# Mutating a minibinder against pyridoxamine 5'-phosphate oxidase

The target is pyridoxamine 5'-phosphate oxidase from Actinomycetota, possibly a single domain of it: MPADLELLRRLALDEHGLATISTVRADGTVHSSVVNAGLIDDPVSGTPSVGFVARGDALKLRLLRTAGHATIVFRRGWNWAGAQGPVRIIGPDHPDPGFDQDRLPALLREVFRAATGTHDDWDEYDRVMAAERRAAVFIAAERLTGNG

The starting design is a 70-residue minibinder: MLREIFEAVMEKSDDPETRSMAKNVFLVAMEEHEENGMSEEEASQLYVETMKDGLEDEPFDFDKLLEELS

Predicted complex (target, then binder):
Amino acid sequence: MPADLELLRRLALDEHGLATISTVRADGTVHSSVVNAGLIDDPVSGTPSVGFVARGDALKLRLLRTAGHATIVFRRGWNWAGAQGPVRIIGPDHPDPGFDQDRLPALLREVFRAATGTHDDWDEYDRVMAAERRAAVFIAAERLTGNG
Amino acid sequence: MLREIFEAVMEKSDDPETRSMAKNVFLVAMEEHEENGMSEEEASQLYVETMKDGLEDEPFDFDKLLEELS
């Protein structure tokens, strides 16, 4: 694993998945918010990415779909690492031609676990994710930054 | 107060994502308090502001929860 990618993974784990994601709105201003995210490979391209799960009707999901690109940063004290790249969204309202939608429940579990998520009843998890039309988001780690 | 807020979120939500966020933000806030010299008041403020942002798109009413604790 490249050193910059390893730093990103370490900080993501050390900060318990807490990251700030930034994306550009239609008017050119930036939306930033906190997400719980982790390192995971894009299921279509295999590209190392930062992933998280979002509600299907979330504002951040709509903004990410429109912009198609995002920056996400993990920071712990004076140490920081970030990834910048294209966005992929896979969900019940966001089918991807390269992804078998029958695998969506398993993908959501994988993203949730990568983001340090835990749950005692995975059938219940699947039901909640489906009911809320949740989607997996992947930011490709094309440009890595950090002070590590 | 920090633990009381965290426990209230865990009692009020069955949503796996909300509960995961609550637990992870609690860990960060406690580490800031216990390891990095942040006061419990500051760590509670950190927790509240981070949770409000992180739950921005969730149906969970964090402001109502805070009112009930006051």

The target site includes nonpolar side chains such as L18, V34, V53, F112 and M129, polar ones such as H16, N36 and T116, and the positively charged R55, K60, R76 and R134. The binder meets it mainly with helix 2, helped by the preceding loop, helix 3 and the acidic loop that follows helix 3.

All structures and effects here are computed, by comparing predicted interfaces, and none is measured. Each round mutates the running best, which at first is the starting design.

## Round 1: E31->Y and D57->Y

What happens when tyrosines replace two acidic binder residues, one in helix 2 and one in the loop after helix 3? The variant is a far poorer predicted binder and is dropped.

Binder E31 hydrogen-bonds to target H16 and forms a salt bridge with R76. Binder D57 pairs with target K60 and also contacts R55, A58 and L59. Tyrosine removes the charge and adds bulk at both places, but the variant cannot be placed reliably on the target, and neither mutation can be blamed alone.

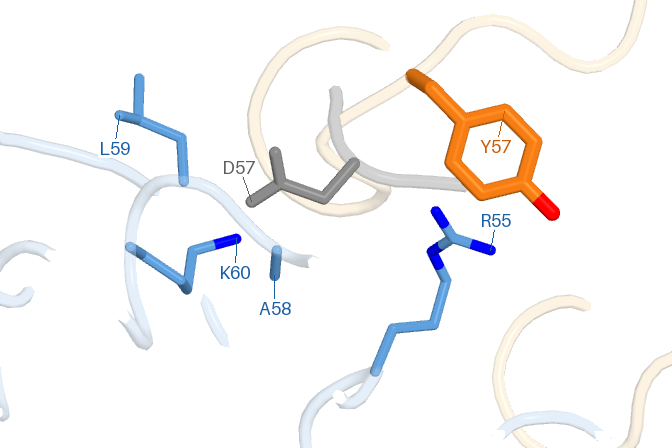
D57->Y is overlaid on the earlier pose, with the old side chain gray, the new one orange, and target R55, A58, L59 and K60 blue. In every panel, a dashed line is a polar contact in that particular model; the text goes by what most predictions agree on, which may be fewer bonds.

## Round 2: D57->E

How does the design respond if D57 keeps its charge but grows by one carbon? This is predicted to weaken binding, so aspartate stays.

Glutamate still touches target A58, but loses the K60 salt bridge and the hydrogen bonds to R55 and the L59 backbone. Farther off, binder E17 gains a salt bridge with target R134 while leaving V53 and F112. In this design, the same charge at a longer reach seems to fit less well.

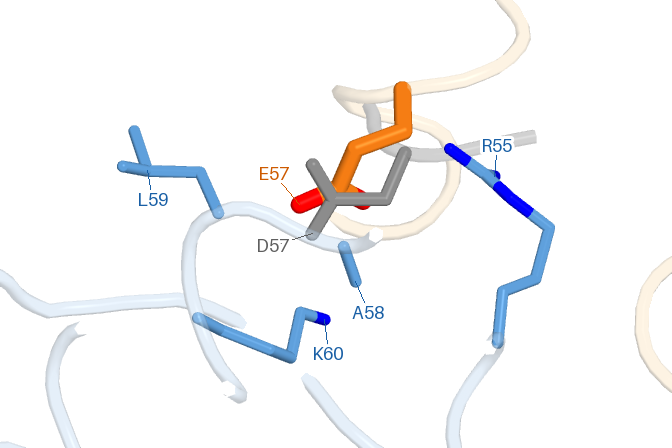
D57->E is shown beside target R55, A58, L59 and K60.

## Round 3: D57->G

And if the side chain at position 57 is removed altogether? Glycine makes a much poorer predicted binder, and the starting design stands.

Of this residue's contacts, only the hydrogen bond from its backbone to target R55 survives. A new salt bridge between binder E58 and target R55 apparently cannot make up for the losses at A58, L59 and K60. Glycine may also loosen the loop.

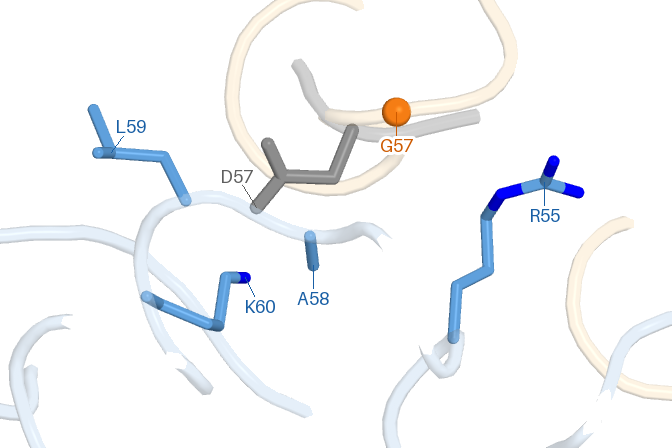
D57->G appears with target R55, A58, L59 and K60.

## Round 4: L66->Y

What does a tyrosine do in place of the binder's L66, in helix 4? It is predicted to weaken binding and is not kept.

Neither residue makes lasting contact with the target, yet the salt bridge from binder D57 to target K60 disappears. The larger ring may alter the binder's own packing and shift the loop indirectly.

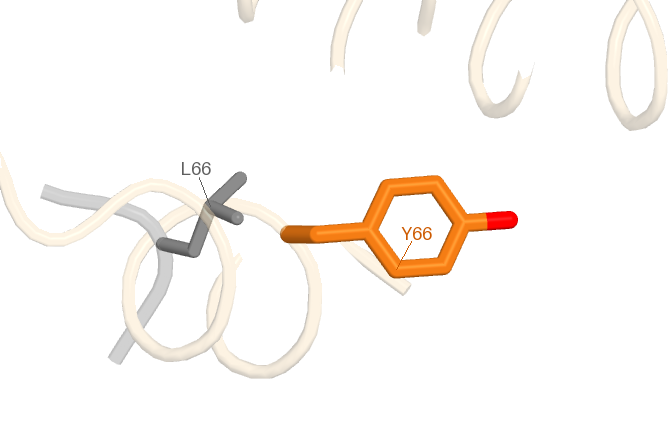
L66->Y is shown with no target residue near enough to draw.

## Round 5: N24->T

What follows from exchanging one polar residue for another, with threonine at position 24 of helix 2? Predicted binding weakens sharply, and asparagine remains.

Binder N24 hydrogen-bonds to target N36, T116 and the backbone of H16. Threonine holds on to H16 and adds packing against L18, but loses the bonds to N36 and T116. Binder D53 and D57 also shed contacts, although E56 gains a salt bridge with target K60. Asparagine's amide probably links partners that a shorter hydroxyl side chain cannot span.

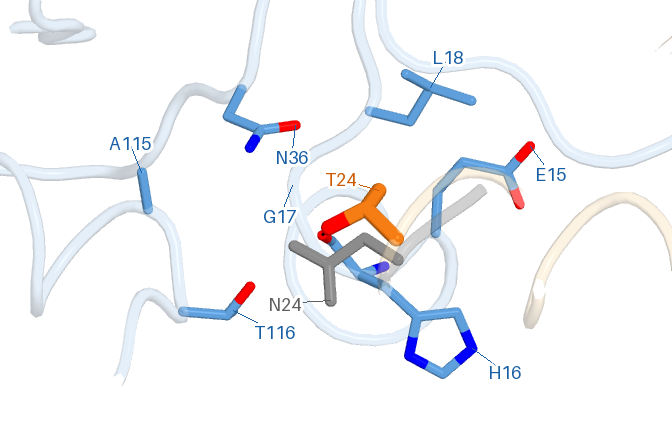
N24->T is drawn among target residues including H16, L18, N36 and T116.

## Round 6: S20->Y

How does helix 2 fare with a tyrosine where its small S20 sits? The result is a far poorer predicted binder, which is set aside.

Serine hydrogen-bonds to target N36 and rests against F112. With tyrosine, no trustworthy arrangement of the complex emerges, so there are no new contacts to read. A rigid ring may simply not fit here.

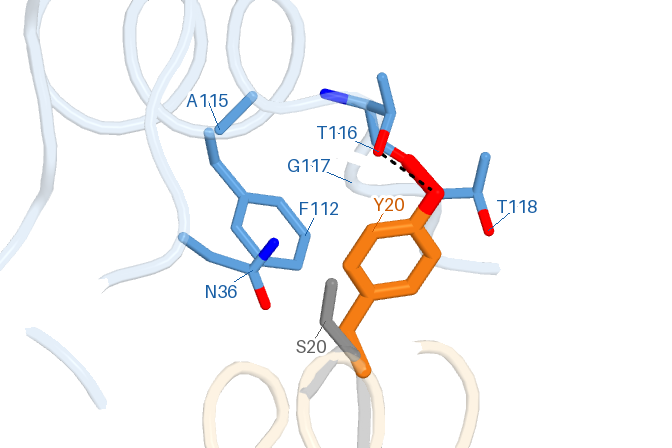
S20->Y is shown with target N36, F112 and A115 through T118.

## Round 7: E17->D

What is the effect of shortening the acidic side chain at position 17 of helix 2? Binding is predicted to weaken, so the running best is unchanged.

Binder E17 lies against target V53, F112, M129 and R134 and hydrogen-bonds to Y125. Aspartate gains a salt bridge with R134 but no longer reaches V53, M129 or Y125. This suggests that filling this largely nonpolar patch matters more than pairing charges.

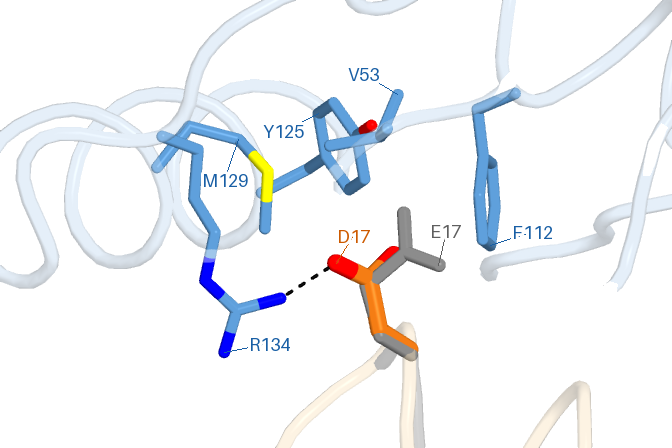
E17->D appears among target V53, F112, Y125, M129 and R134.

## Round 8: D14->N

What if D14, in the loop before helix 2, becomes a neutral asparagine? This variant is a better predicted binder and becomes the running best.

Position 14 has no steady hold on the target in either form. Elsewhere, binder N24 gains packing against target L18, and binder E31 against target H16. The helix may settle a little differently, but the contacts offer no direct explanation.

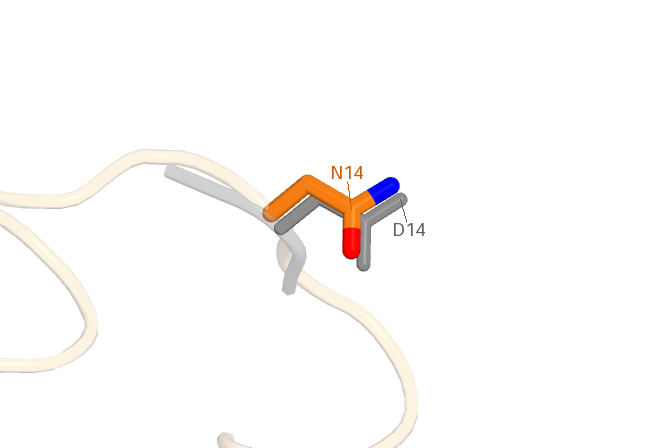
D14->N is shown with no target residue within drawing range.

## Round 9: P16->Y

With N14 in place, what comes of replacing the proline at the start of helix 2 with tyrosine? The mutation is predicted to weaken binding greatly and is discarded.

Binder P16 nestles against target H119, Y125, V128 and M129, whereas the tyrosine variant has no dependable bound position. Proline is compact and suits the first turn of a helix, so both fit and backbone shape may suffer.

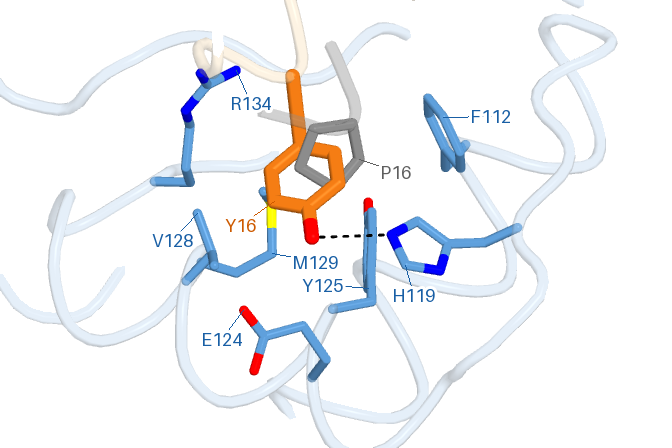
P16->Y is drawn with target residues including H119, Y125, V128 and M129.

## Round 10: D57->E

How does glutamate at position 57 behave now that the binder carries N14? It gives a much poorer predicted binder, and D57 is retained.

Glutamate touches target A58 and L59 and bonds to the L59 backbone, but gives up the K60 salt bridge and the R55 hydrogen bond. It also lies near the target's own D57, and binder E31 loses its packing against target H16. Trading an attractive charge pair for a repulsive one plausibly explains the drop.

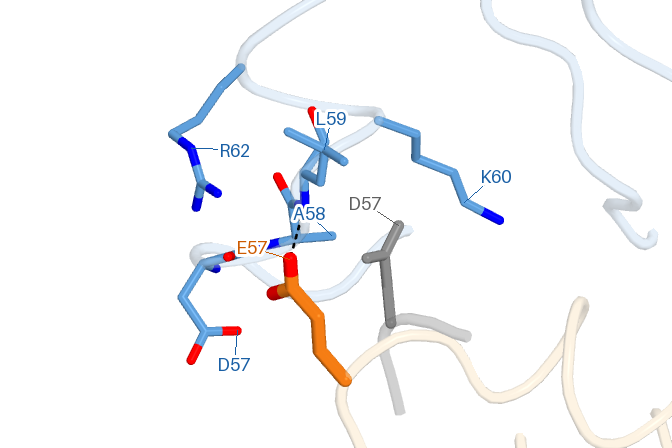
Binder D57->E is shown beside target D57, A58, L59, K60 and R62.

## Round 11: K23->R and E31->L

What do arginine at 23 and leucine at 31 do together in helix 2? They are predicted to weaken binding severely, and neither is carried forward.

Binder K23 hydrogen-bonds to target T118, while binder E31 engages target H16 and R76. The variant's placement is too uncertain to interpret. As in round 1, losing the E31 carboxylate is a possible cause, but a second mutation again clouds the verdict.

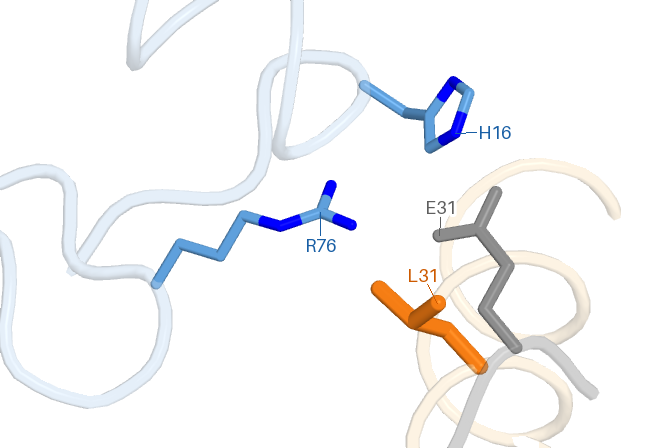
E31->L appears next to target H16 and R76.

## Round 12: P16->L and D53->Y

What about leucine at the start of helix 2, combined with tyrosine at position 53 in helix 3? The pair makes a far poorer predicted binder and is dropped.

In the running best, P16 sits against the target's Y125 and its neighbours, while binder D53 touches target S33 and V34 and bonds to the V34 backbone. The variant yields no reliable complex. Either larger side chain could crowd the interface.

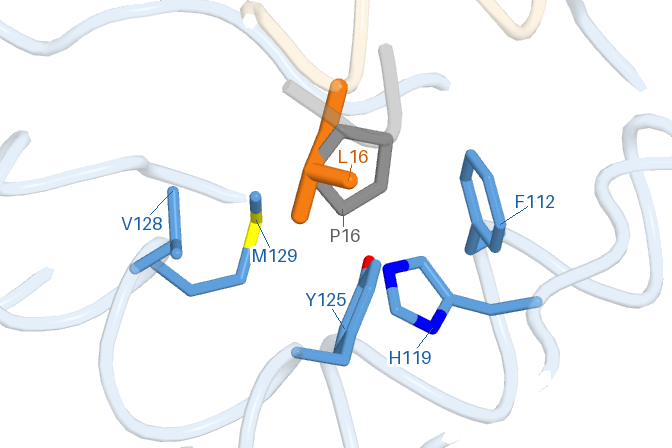
P16->L is shown with target F112, H119, Y125, V128 and M129.

## Round 13: D53->S

What happens if the binder's D53 becomes serine instead? This is predicted to strengthen binding, and S53 joins N14 in the running best.

Serine keeps both the packing against target V34 and the bond to its backbone. Binder T50 now touches V34 too, while binder E56 gains a hydrogen bond to target S33 and a salt bridge with K60. A smaller, neutral residue seems to let its neighbours move in.

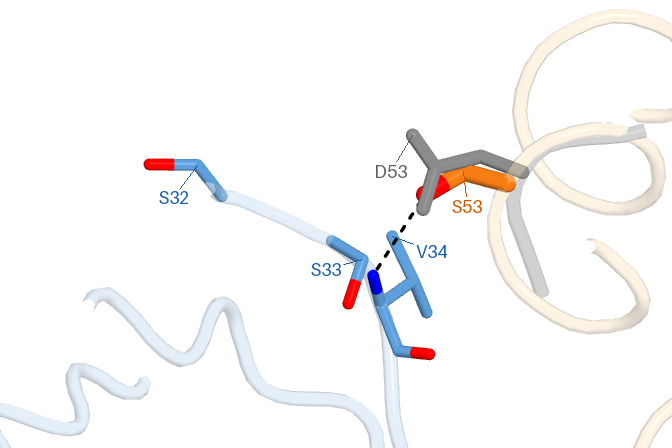
D53->S is drawn alongside target S32, S33 and V34.

## Round 14: D15->H and D57->E

How does this design respond to two loop mutations, histidine at 15 and glutamate at 57? Predicted binding is about the same, so neither is adopted.

Histidine gives up the salt bridge from binder D15 to target R134, but replaces a likely repulsion from E132 with a hydrogen bond and touches V128. This time binder E57 keeps the salt bridge to target K60 and bonds to the L59 and K60 backbones, though binder E56 loses its bonds to target H31 and S33. Gains and losses may cancel, and glutamate's fit appears to depend on the surrounding design.

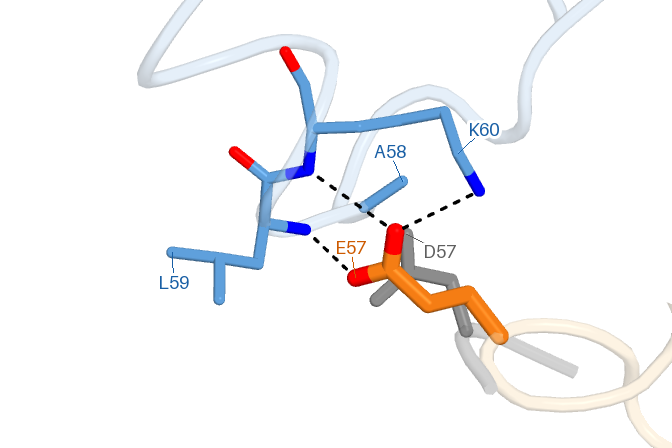
D57->E appears beside target A58, L59 and K60.

## Round 15: E17->I and S20->M

What results when isoleucine and methionine replace the polar residues at 17 and 20 in helix 2? The variant is a better predicted binder, and both mutations enter the running best.

Binder I17 keeps glutamate's packing against target V53, F112 and R134 and adds M129. Binder S20 touches only F112 at this stage, whereas methionine also reaches target N36, A115 and G117. Binder P16 gains contact with F112, and binder N24 a hydrogen bond to N36. Nonpolar side chains probably suit this patch, with methionine bending where tyrosine cannot, but the credit belongs to the pair.

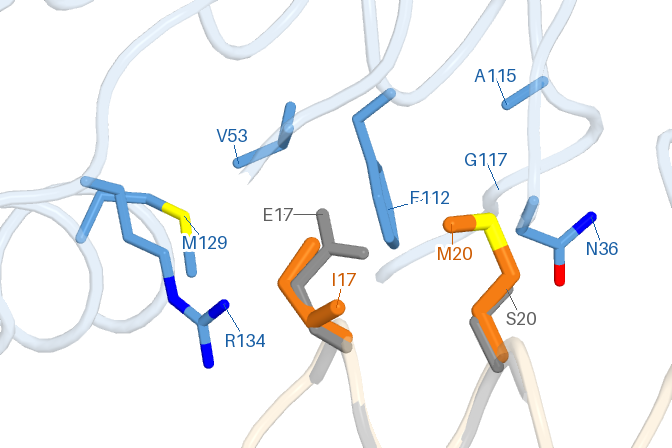
E17->I and S20->M are shown with target N36, V53, F112, A115, G117, M129 and R134.

## Round 16: D15->H

What does histidine at loop position 15 do as a single mutation? It leaves predicted binding essentially unchanged, so D15 stays.

Histidine again trades the salt bridge with target R134 for contact with V128 and a hydrogen bond to E132. Meanwhile binder P16 loses target V128 and M129, and binder I17 loses R134. The exchange appears roughly even.

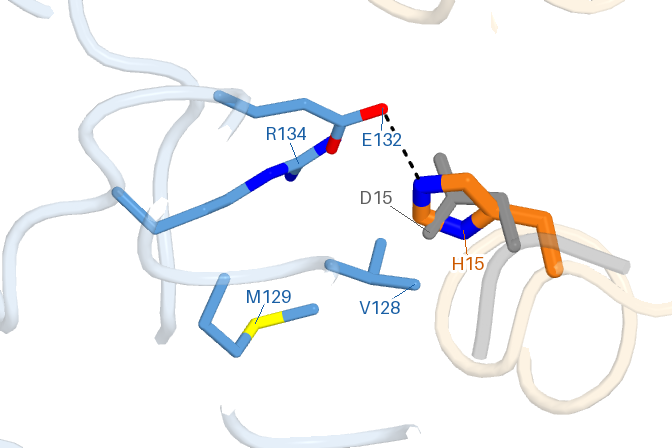
D15->H is drawn with target V128, M129, E132 and R134.

## What this target wants from a binder

The best design overall carries D14->N, E17->I, S20->M and D53->S, and is a far better predicted binder than the start, with a confidently modelled interface.

Its sequence is: MLREIFEAVMEKSNDPITRMMAKNVFLVAMEEHEENGMSEEEASQLYVETMKSGLEDEPFDFDKLLEELS

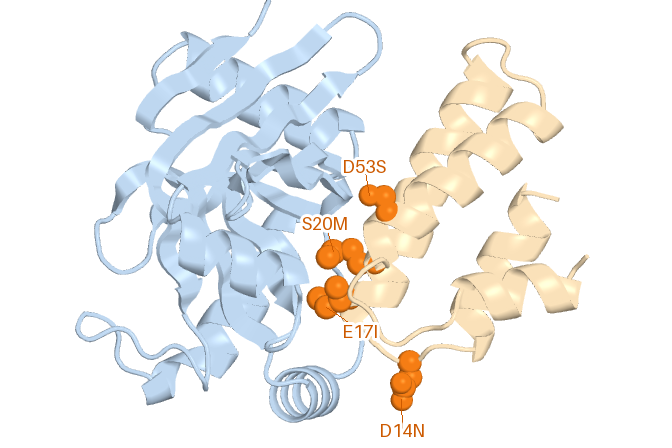
The whole final complex shows the target in pale blue and the binder in pale orange, with side chains that differ from the start as orange spheres.

Along binder helix 2, the predictions favor a compact proline at 16, then isoleucine at 17 together with a flexible methionine at 20, covering the target patch around F112 and M129. Farther along they favor polar groups. Asparagine at 24 links target H16, N36 and T116, and glutamate at 31 pairs with target R76, though its contribution is never isolated.

On the other side of the interface, they favor a small, neutral hydrogen-bonding residue at binder position 53 against target V34, followed by an acidic loop facing target K60 and R134. Aspartate is the most dependable residue tried at binder position 57. Away from direct contact, asparagine is preferred to aspartate at 14, and leucine to tyrosine at 66.

The predictions argue against tyrosine at 16 or 20, a shorter side chain such as aspartate at 17 or threonine at 24, and glycine at 57.